# Fitting a nanobody to a HicB-like antitoxin domain

The surface this binder covers is a helix and its neighbouring loops, where leucines, alanines and prolines lie among charged side chains. It belongs to a HicB-like antitoxin domain-containing protein from Gammaproteobacteria, and the sequence shown may be just one domain of that protein. The binder is a nanobody of 121 residues.

Target sequence: MPYPAHITTIDEENGQKAHRIEIGDFDNLHVTATTKEEAVHRASEVLLRTLAIAAQKGERVPSPGALPVNDPDYIMICPLNPGSTPL

Starting binder: QVQLVESGGGLVQAGGSLRLSCAASGRTSSIFAAGWFRQAPGKEREFVAVVSIISGIADYAHSVKGRFTISRDNAKNTVYLQMNSLKPEDTAVYYCAVLIPRGYDYLELYWGQGTQVTVSS

Co-folded model of the target and the binder:
């Protein structure tokens, strides 16, 4: 169940970078970390937890949105099968 | 379809440790995540931990992060919850669950029967 996610890099006043990932198919699902790799890993963890809680409640999950073509600020986040695109 | 057998619960003093196990049998090939939930008397069942069977990625409830570790042994179709630094508020029935996809927008949970964990002060 891969979901498209938007990544934003923020230059902080102290000279450090922050990387924010937002998974737009979910309400208010976003993470921030000091490296892109950490942000992606955390987004995968949070997405997995979000899916488990939705399943406990018997709720349907959003269908994944389309990945914007040729937009380098969009990546796929998959908590269950990283790197897999077929359903 | 899928049968889940929990074990490892019991009585333990505060500060102690327990390791819960959940063995899956039957149609296990469609399982791609497993988790633990708990229910204390008079409370709703709450999320504790989840692990991807495929990737090993895991996440936890805030109340247990740093104290509990979920892990998997795919060869045995078994998921574990290592519980350290136990507190009386961890007292609950612990339920194993597995996540099975149904179509493209629904995840079904299959539940075990539960195992009691009691933490005395």
């Amino acid at each position: 169940m891969p979901y498209p996610a938007h990544i934003t890099t923020i230059d902080e006043e102290n000279g450090q970078k922050a990387h924010r990932i937002e998974i737009g198919d979910f309400d208010n699902l976003h993470v921030t970390a000091t490296t892109k790799e950490e942000a992606v890993h955390r987004a995968s963890e949070v997405l997995l937890r979000t899916l488990a809680i939705a399943a406990q409640k018997g709720e349907r999950v959003p269908s994944p949105g389309a990945l914007p073509v040729n937009d380098p600020d969009y990546i796929m986040i998959c908590p269950l099968n990283p790197g897999s695109t077929p359903l | 379809q899928v049968q889940l057998v929990e074990s490892g619960g019991g009585l333990v003093q505060a500060g102690g440790s327990l390791r819960l196990s959940c063995a899956a049998s039957g149609r296990t090939s469609s399982i791609f995540a497993a988790g633990w939930f708990r229910q204390a008397p008079g409370k709703e069942r709450e999320f504790v931990a989840v692990v991807s069977i495929i990737s090993g990625i895991a996440d936890y409830a805030h109340s247990v992060k740093g104290r509990f570790t979920i892990s998997r042994d795919n060869a045995k179709n078994t998921v574990y919850l290592q519980m350290n630094s136990l507190k009386p508020e961890d007292t609950a029935v612990y339920y194993c669950a597995v996540l099975i996809p149904r179509g493209y927008d629904y995840l079904e949970l299959y539940w075990g029967q539960g195992t009691q964990v009691t933490v005395s002060s």

Every structure and binding effect here is a computational prediction, with no experimental measurement behind it. Residues are numbered sequentially along each chain, without an antibody numbering scheme. Mutations are always in the binder, and each new design is made from, and compared with, the best design so far.

## A33R, I54V and D59N

What happens when A33R in CDR1 joins I54V and D59N in CDR2? Predicted affinity decreases sharply, and the model cannot place the binder reliably.

Originally, binder A33 grazes target L48, I54 rests on target L80, and D59 forms salt bridges with target R42 and R49. Neutral asparagine gives up that charge pairing, while arginine brings bulk and charge near a leucine. Either could matter, as could the shorter valine.

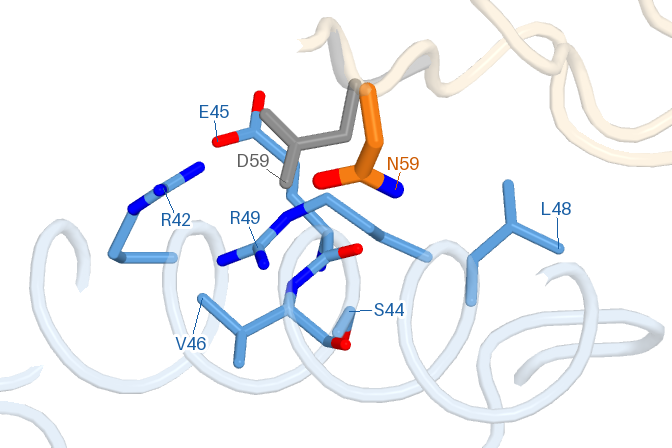
D59N is overlaid on the earlier pose near target R42, E45 and R49, with the old side chain gray, the new one orange and target residues blue. These views use one predicted model apiece and draw its polar contacts as dashes; the description keeps to bonds found in a majority of the models.

## I57F

Does an aromatic ring suit position 57 in CDR2? I57F is predicted to be harmful.

The binder's isoleucine lies against target S44, E45, L48 and P82. Phenylalanine reaches target H41 and keeps the other contacts except L48. Both side chains are hydrophobic, so the difference is probably one of shape.

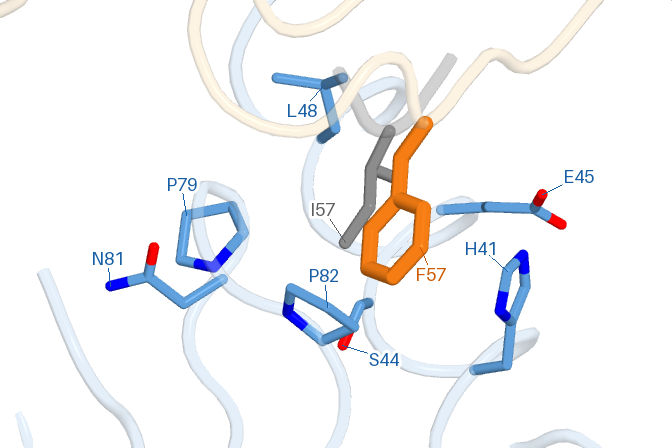
I57F is shown with target H41, S44, E45, L48 and P82.

## S55G, L99Y and D105S

How does the binder fare with S55G in CDR2 plus L99Y and D105S in CDR3? The combination is predicted to be very harmful, leaving no dependable complex.

Binder S55 normally touches target P82, and L99 touches target A52. Binder D105 makes a salt bridge with target R60 and a backbone-to-backbone hydrogen bond with target V61. Serine could keep the backbone bond but lacks the charge, glycine loosens a loop, and tyrosine adds bulk. Their effects cannot be separated.

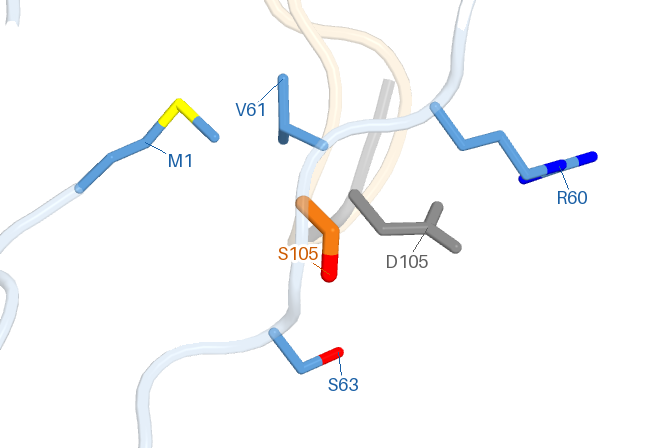
D105S is overlaid on the earlier pose beside target R60 and V61.

## L99M

What does L99M in CDR3 do alone? Predicted affinity increases, and this becomes the best design so far.

Where the binder's leucine meets target A52, methionine meets both A52 and L51. Its flexible, unbranched chain plausibly settles more easily against this hydrophobic part of the helix. M99 is carried forward.

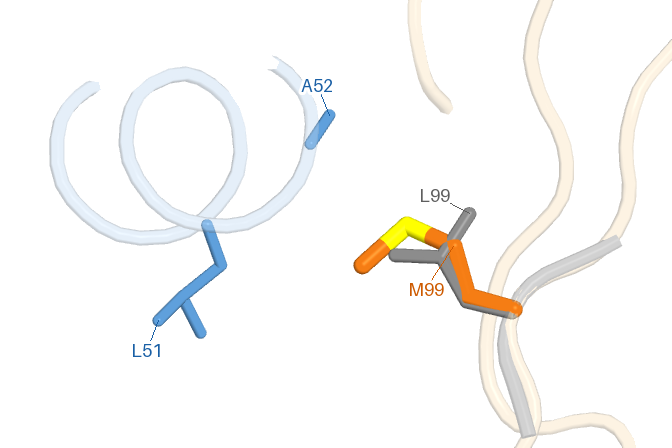
L99M is shown with target L51 and A52.

## I57F with M99 in place

How does I57F behave in the binder that carries M99? Predicted affinity decreases, so isoleucine stays.

Here binder I57 contacts target S44, E45 and P82, and the ring trades P82 for H41. The lost contact differs from last time, but in both cases reaching the histidine brings no net benefit. The site seems to prefer a compact, branched side chain to a flat ring.

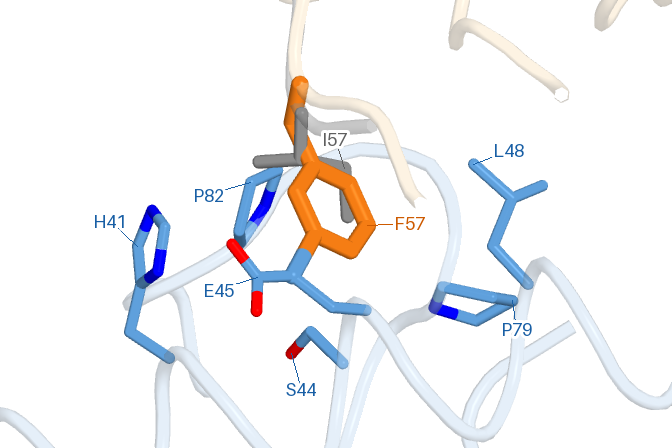
I57F is shown among target H41, S44, E45 and P82.

## Y104W, Y106H and L109E

Can CDR3 take Y104W, Y106H and L109E together? Predicted affinity decreases steeply, and the binding arrangement becomes uncertain.

Beforehand, binder Y104 only brushes target M1, V61 and P64, Y106 lies along target G58 and R60, and L109 covers target A55 and Q56. Putting glutamate beside a hydrophobic alanine may be costly, though either altered ring could also contribute.

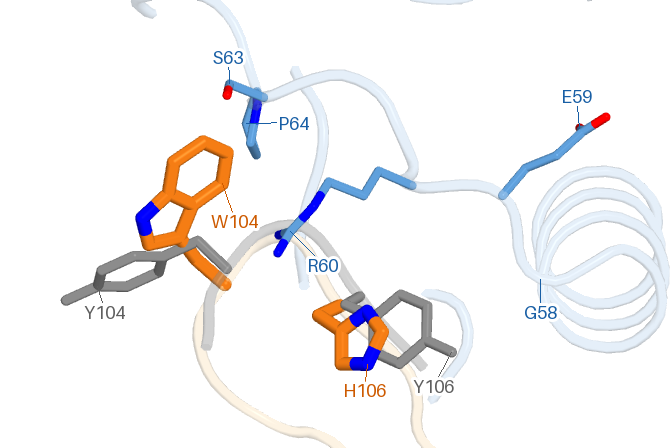
Y104W and Y106H are shown with target G58, E59, R60, S63 and P64.

## S52F, A58Y and D105L

What follows from S52F and A58Y in CDR2, with D105L in CDR3? These mutations are predicted to be strongly harmful, and no convincing complex emerges.

Binder S52 sits at the edge of contact with target L48, P79 and L80, as A58 does with target E45. A light contact need not mean there is room for a ring. Leucine at 105 also removes the charge that pairs with target R60.

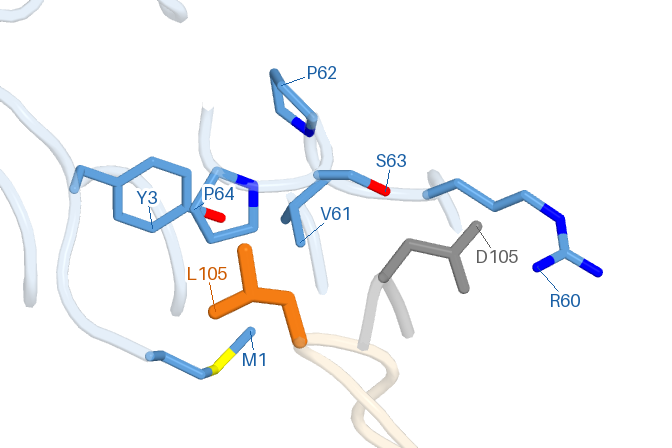
D105L is overlaid on the earlier pose near target R60, V61 and P62.

## S52Y, S55R and I57T

How does CDR2 respond to S52Y, S55R and I57T? There is a large decrease in predicted affinity, with the binder's position unresolved.

In the best design so far, binder S55 hydrogen-bonds to the backbone of target L80, and S52 lies near that leucine. Both serines become much larger, while threonine shrinks the hydrophobic surface that binder I57 offers target S44, E45 and P82. This design cannot tell us which change matters.

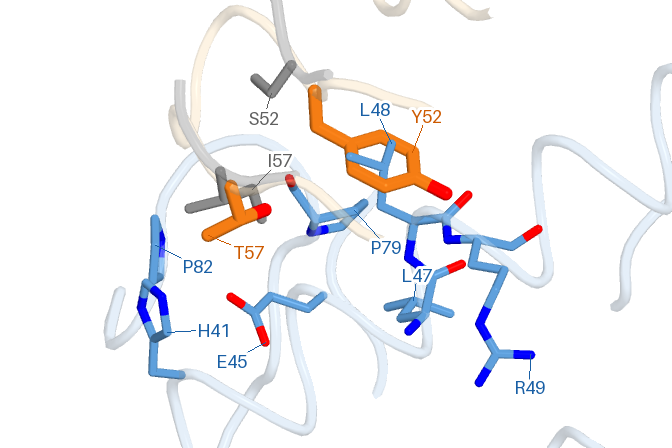
I57T and S52Y are overlaid on the earlier pose near target E45, L48, P79 and P82.

## D59W, D105M and Y106L

What if D59W in CDR2 accompanies D105M and Y106L in CDR3? Predicted affinity decreases greatly, and no orientation of the binder is trustworthy.

The binder loses the aspartates that face target R42, R49 and R60, along with the ring beside target G58 and R60. Hydrophobic replacements cannot form salt bridges, which may leave those arginines poorly partnered.

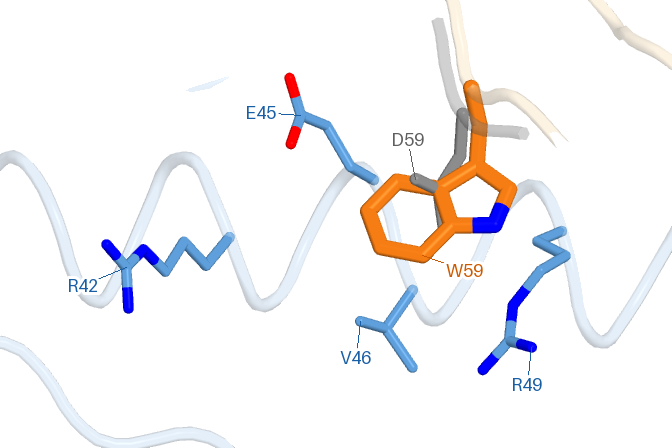
D59W is shown with target R42, E45, V46 and R49.

## V50M, I57M and D59Y

Do V50M, I57M and D59Y suit CDR2? Together they are predicted to be very harmful, and the modelled complex is unreliable.

All start against the target helix: binder V50 at L48 and A52, I57 at S44 and E45, and D59 at R42 and R49. Longer side chains might crowd this face. Tyrosine relieves the like-charge proximity to target E45, but also forfeits the salt bridges.

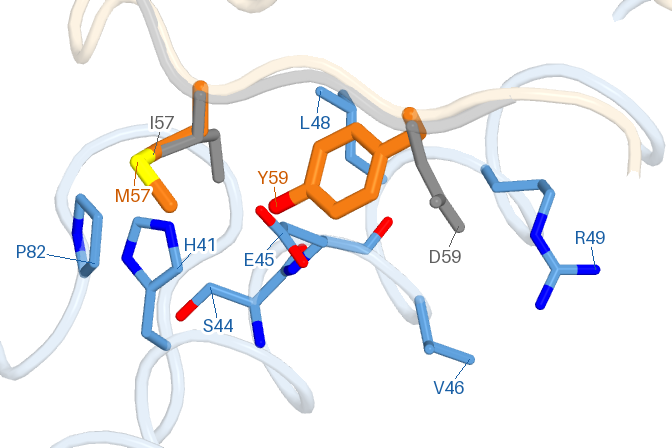
D59Y and I57M are overlaid on the earlier pose near target S44, E45, R49 and P82.

## I57Y, Y106G and L109P

What comes of I57Y in CDR2 with Y106G and L109P in CDR3? Predicted affinity decreases heavily, without a credible binding mode.

Tyrosine puts another ring where the binder meets target S44 and E45. Glycine strips away the side chain beside target R60, and proline constrains the backbone near target A55 and Q56. A distorted CDR3 is one possible explanation.

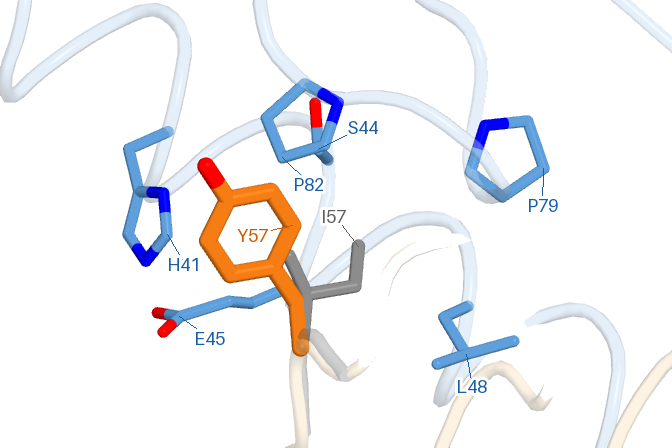
I57Y is overlaid on the earlier pose among target H41, S44, E45 and P82.

## F32I, I54S and Y104L

What is the effect of F32I, I54S and Y104L, one in each CDR? They are predicted to be helpful, and all are carried forward in a new best design so far.

Binder I32 keeps the contact that phenylalanine made with target L80. S54 replaces a hydrophobic contact with that residue by a hydrogen bond to its backbone. Binder L104 stays peripheral, skimming target M1, P62, S63 and P64. The hydrogen bond is an appealing explanation, but no design isolates it.

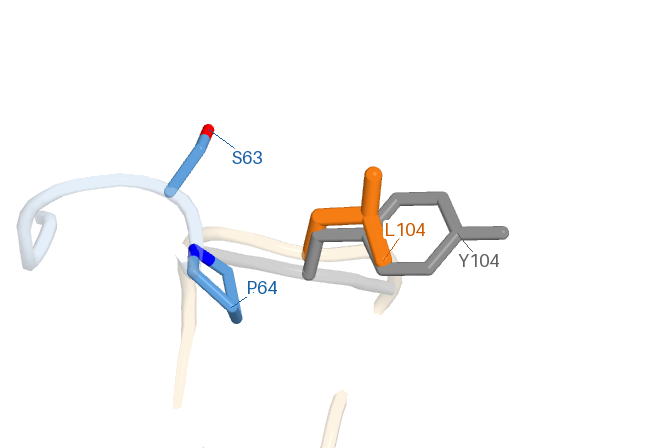
Y104L is shown with target S63 and P64.

## V50L, I57N and Y106N

Where do V50L and I57N in CDR2, plus Y106N in CDR3, lead? Predicted affinity decreases sharply, and the model finds no secure placement.

By now, binder I57 touches target S44, E45 and P79, while Y106 spans target G58, E59 and R60. Asparagine offers less nonpolar surface at both sites, and leucine at 50 needs more room against target L48 and A52. Any of these could spoil the fit.

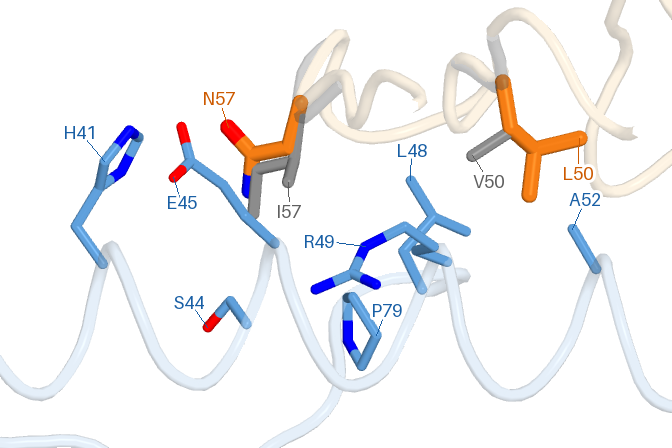
I57N and V50L are overlaid on the earlier pose near target E45, L48, A52 and P79.

## S55I, D105W and L107N

How do S55I in CDR2 and D105W and L107N in CDR3 work together? The set is predicted to be severely harmful, with no believable complex.

Binder S55 at this stage hydrogen-bonds to the backbone of target P79 and touches P82, and isoleucine has no side-chain donor. Tryptophan cannot form the salt bridge to target R60. Asparagine puts a polar group where binder L107 meets hydrophobic target M1 and L51. The blame may be shared.

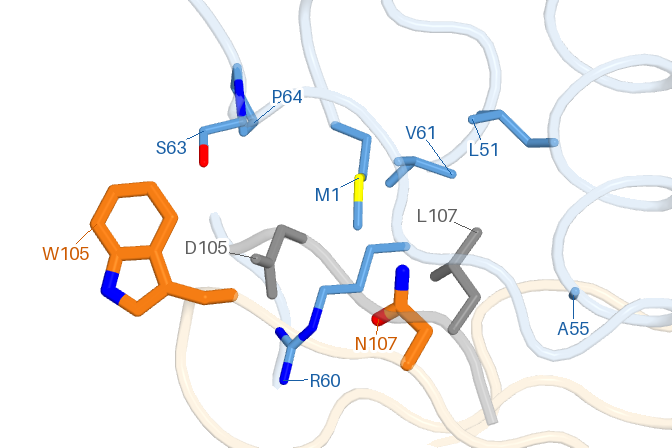
L107N and D105W are overlaid on the earlier pose near target M1, L51, R60 and V61.

## S52Y

What does S52Y in CDR2 do by itself? Predicted affinity decreases greatly, and the binder can no longer be placed with any assurance.

Binder S52 now hydrogen-bonds to the backbone of target P79. Tyrosine has a hydroxyl too, but holds it much farther out on a bulky ring, so it probably cannot fit the same space. Crowding here could also account for the earlier designs with S52F or S52Y, whatever their other mutations did.

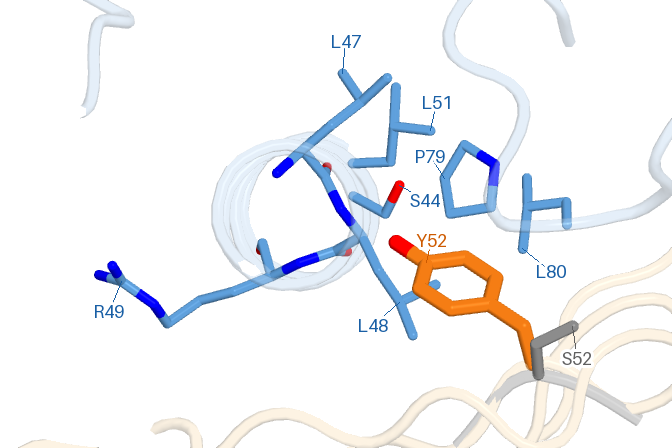
S52Y is overlaid on the earlier pose near target L48, P79 and L80.

## V50R, D105R and Y106K

What does positive charge bring, through V50R in CDR2 and D105R and Y106K in CDR3? It is predicted to be highly harmful here, leaving the complex ill-defined.

Binder positions 105 and 106 both adjoin target R60, so attraction likely turns to repulsion. Arginine at 50 also puts a long, charged side chain where valine meets hydrophobic target L48 and A52.

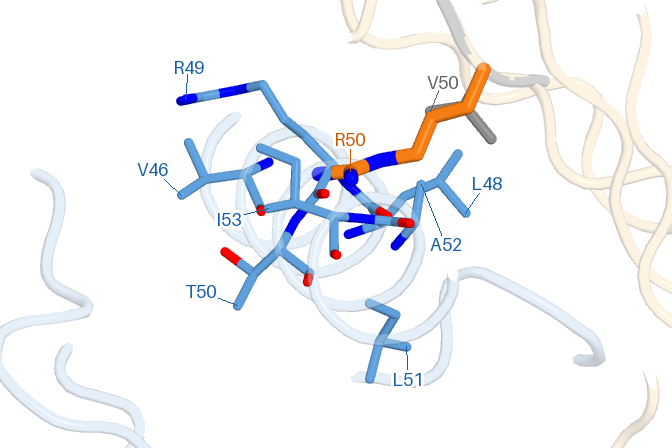
V50R is overlaid on the earlier pose near target L48, R49 and A52.

## V50S, I57A and D105I

How do V50S and I57A in CDR2 combine with D105I in CDR3? The decrease in predicted affinity is large, and no reliable pose remains.

Serine and alanine withdraw hydrophobic surface from target L48 and A52 and from target S44, E45 and P79, respectively, possibly leaving gaps. Isoleucine meanwhile removes the binder's charged partner for target R60.

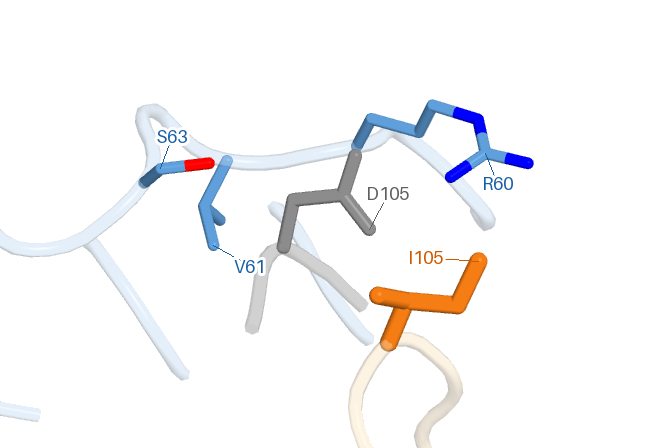
D105I is overlaid on the earlier pose beside target R60, V61 and S63.

## V50F, L107I and L109F

What about V50F in CDR2 with L107I and L109F in CDR3, all hydrophobic exchanges? Predicted affinity decreases steeply, and the binder's placement is doubtful.

Rings replace binder V50, against target L48 and A52, and binder L109, against target A55 and Q56. Isoleucine shifts the branch point beside target M1 and L51. Since the chemistry stays nonpolar, size or shape is the likelier problem.

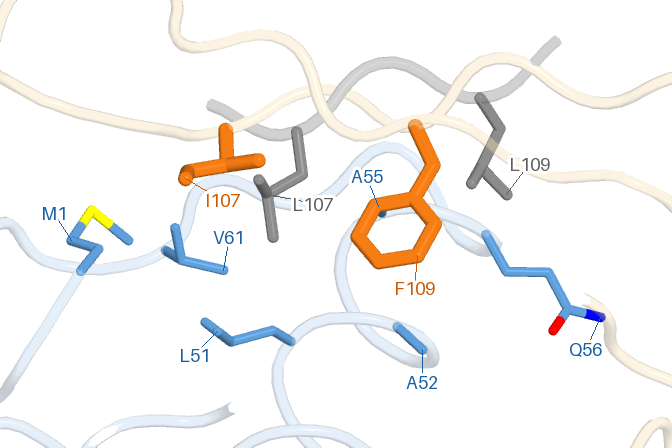
L107I and L109F are shown with target M1, L51, A55 and Q56.

## I32M, S55R and L109I

What results from I32M in CDR1, S55R in CDR2 and L109I in CDR3? Predicted affinity increases, and all three are kept.

Binder M32 stays on target L80. R55 hydrogen-bonds to the backbone of target C78, where serine used P79, and lies along target P79 and N81. Binder I109 retains target A55 but leaves Q56. Elsewhere, binder I57 regains target L48, and M99 and L107 reach target A55. Binder M99 loses target L51, and D105 no longer presses against target R60, though their salt bridge persists.

No single mutation can claim the gain. S55R also appeared in a much poorer design alongside S52Y, a reminder that a combination's outcome need not apply to each member.

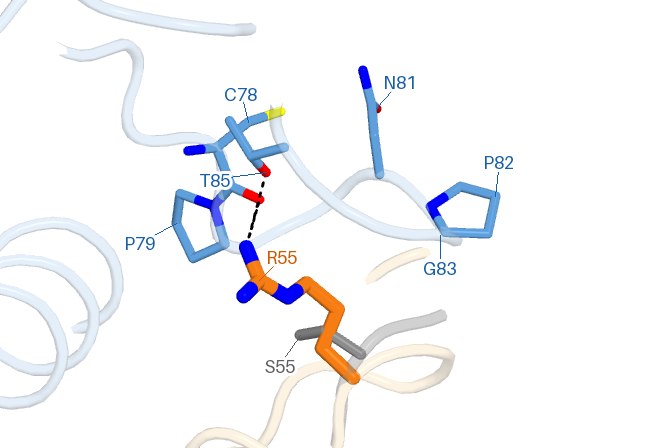
S55R is shown with target C78, P79, N81 and P82.

## What this target wants

This last design is the best overall, with a confidently modelled interface and a predicted affinity far above the start. It carries F32M, I54S, S55R, L99M, Y104L and L109I.

Final binder: QVQLVESGGGLVQAGGSLRLSCAASGRTSSIMAAGWFRQAPGKEREFVAVVSISRGIADYAHSVKGRFTISRDNAKNTVYLQMNSLKPEDTAVYYCAVMIPRGLDYLEIYWGQGTQVTVSS

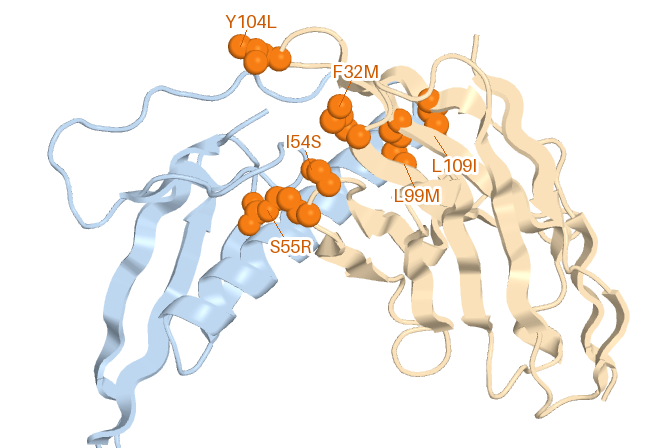
The whole final complex is shown with the target pale blue, the binder pale orange and side chains that differ from the start as orange spheres.

Along the target helix, from S44 to Q56, the predictions favor modestly sized hydrophobic side chains: binder V50, I57, M99, L107 and I109. Of these, M99 is the one gain shown in isolation. The binder's framework residues F37, F47, R45 and W111 also meet this helix, and none was varied.

At the target loop from C78 to P82, the favored design offers hydrogen bonds to the backbone from binder S52, S54 and R55, with M32 against target L80. Facing the target's arginines, it keeps binder D59 for R42 and R49, and D105 for R60, with Y106 alongside. Every design that changes V50, D59, D105 or Y106 fares far worse, although none changes one of them alone.

The clearest things to avoid are rings at binder positions 52 and 57. More tentatively, the predictions favor keeping charge off the hydrophobic patch of the helix and keeping acidic side chains opposite the target's arginines.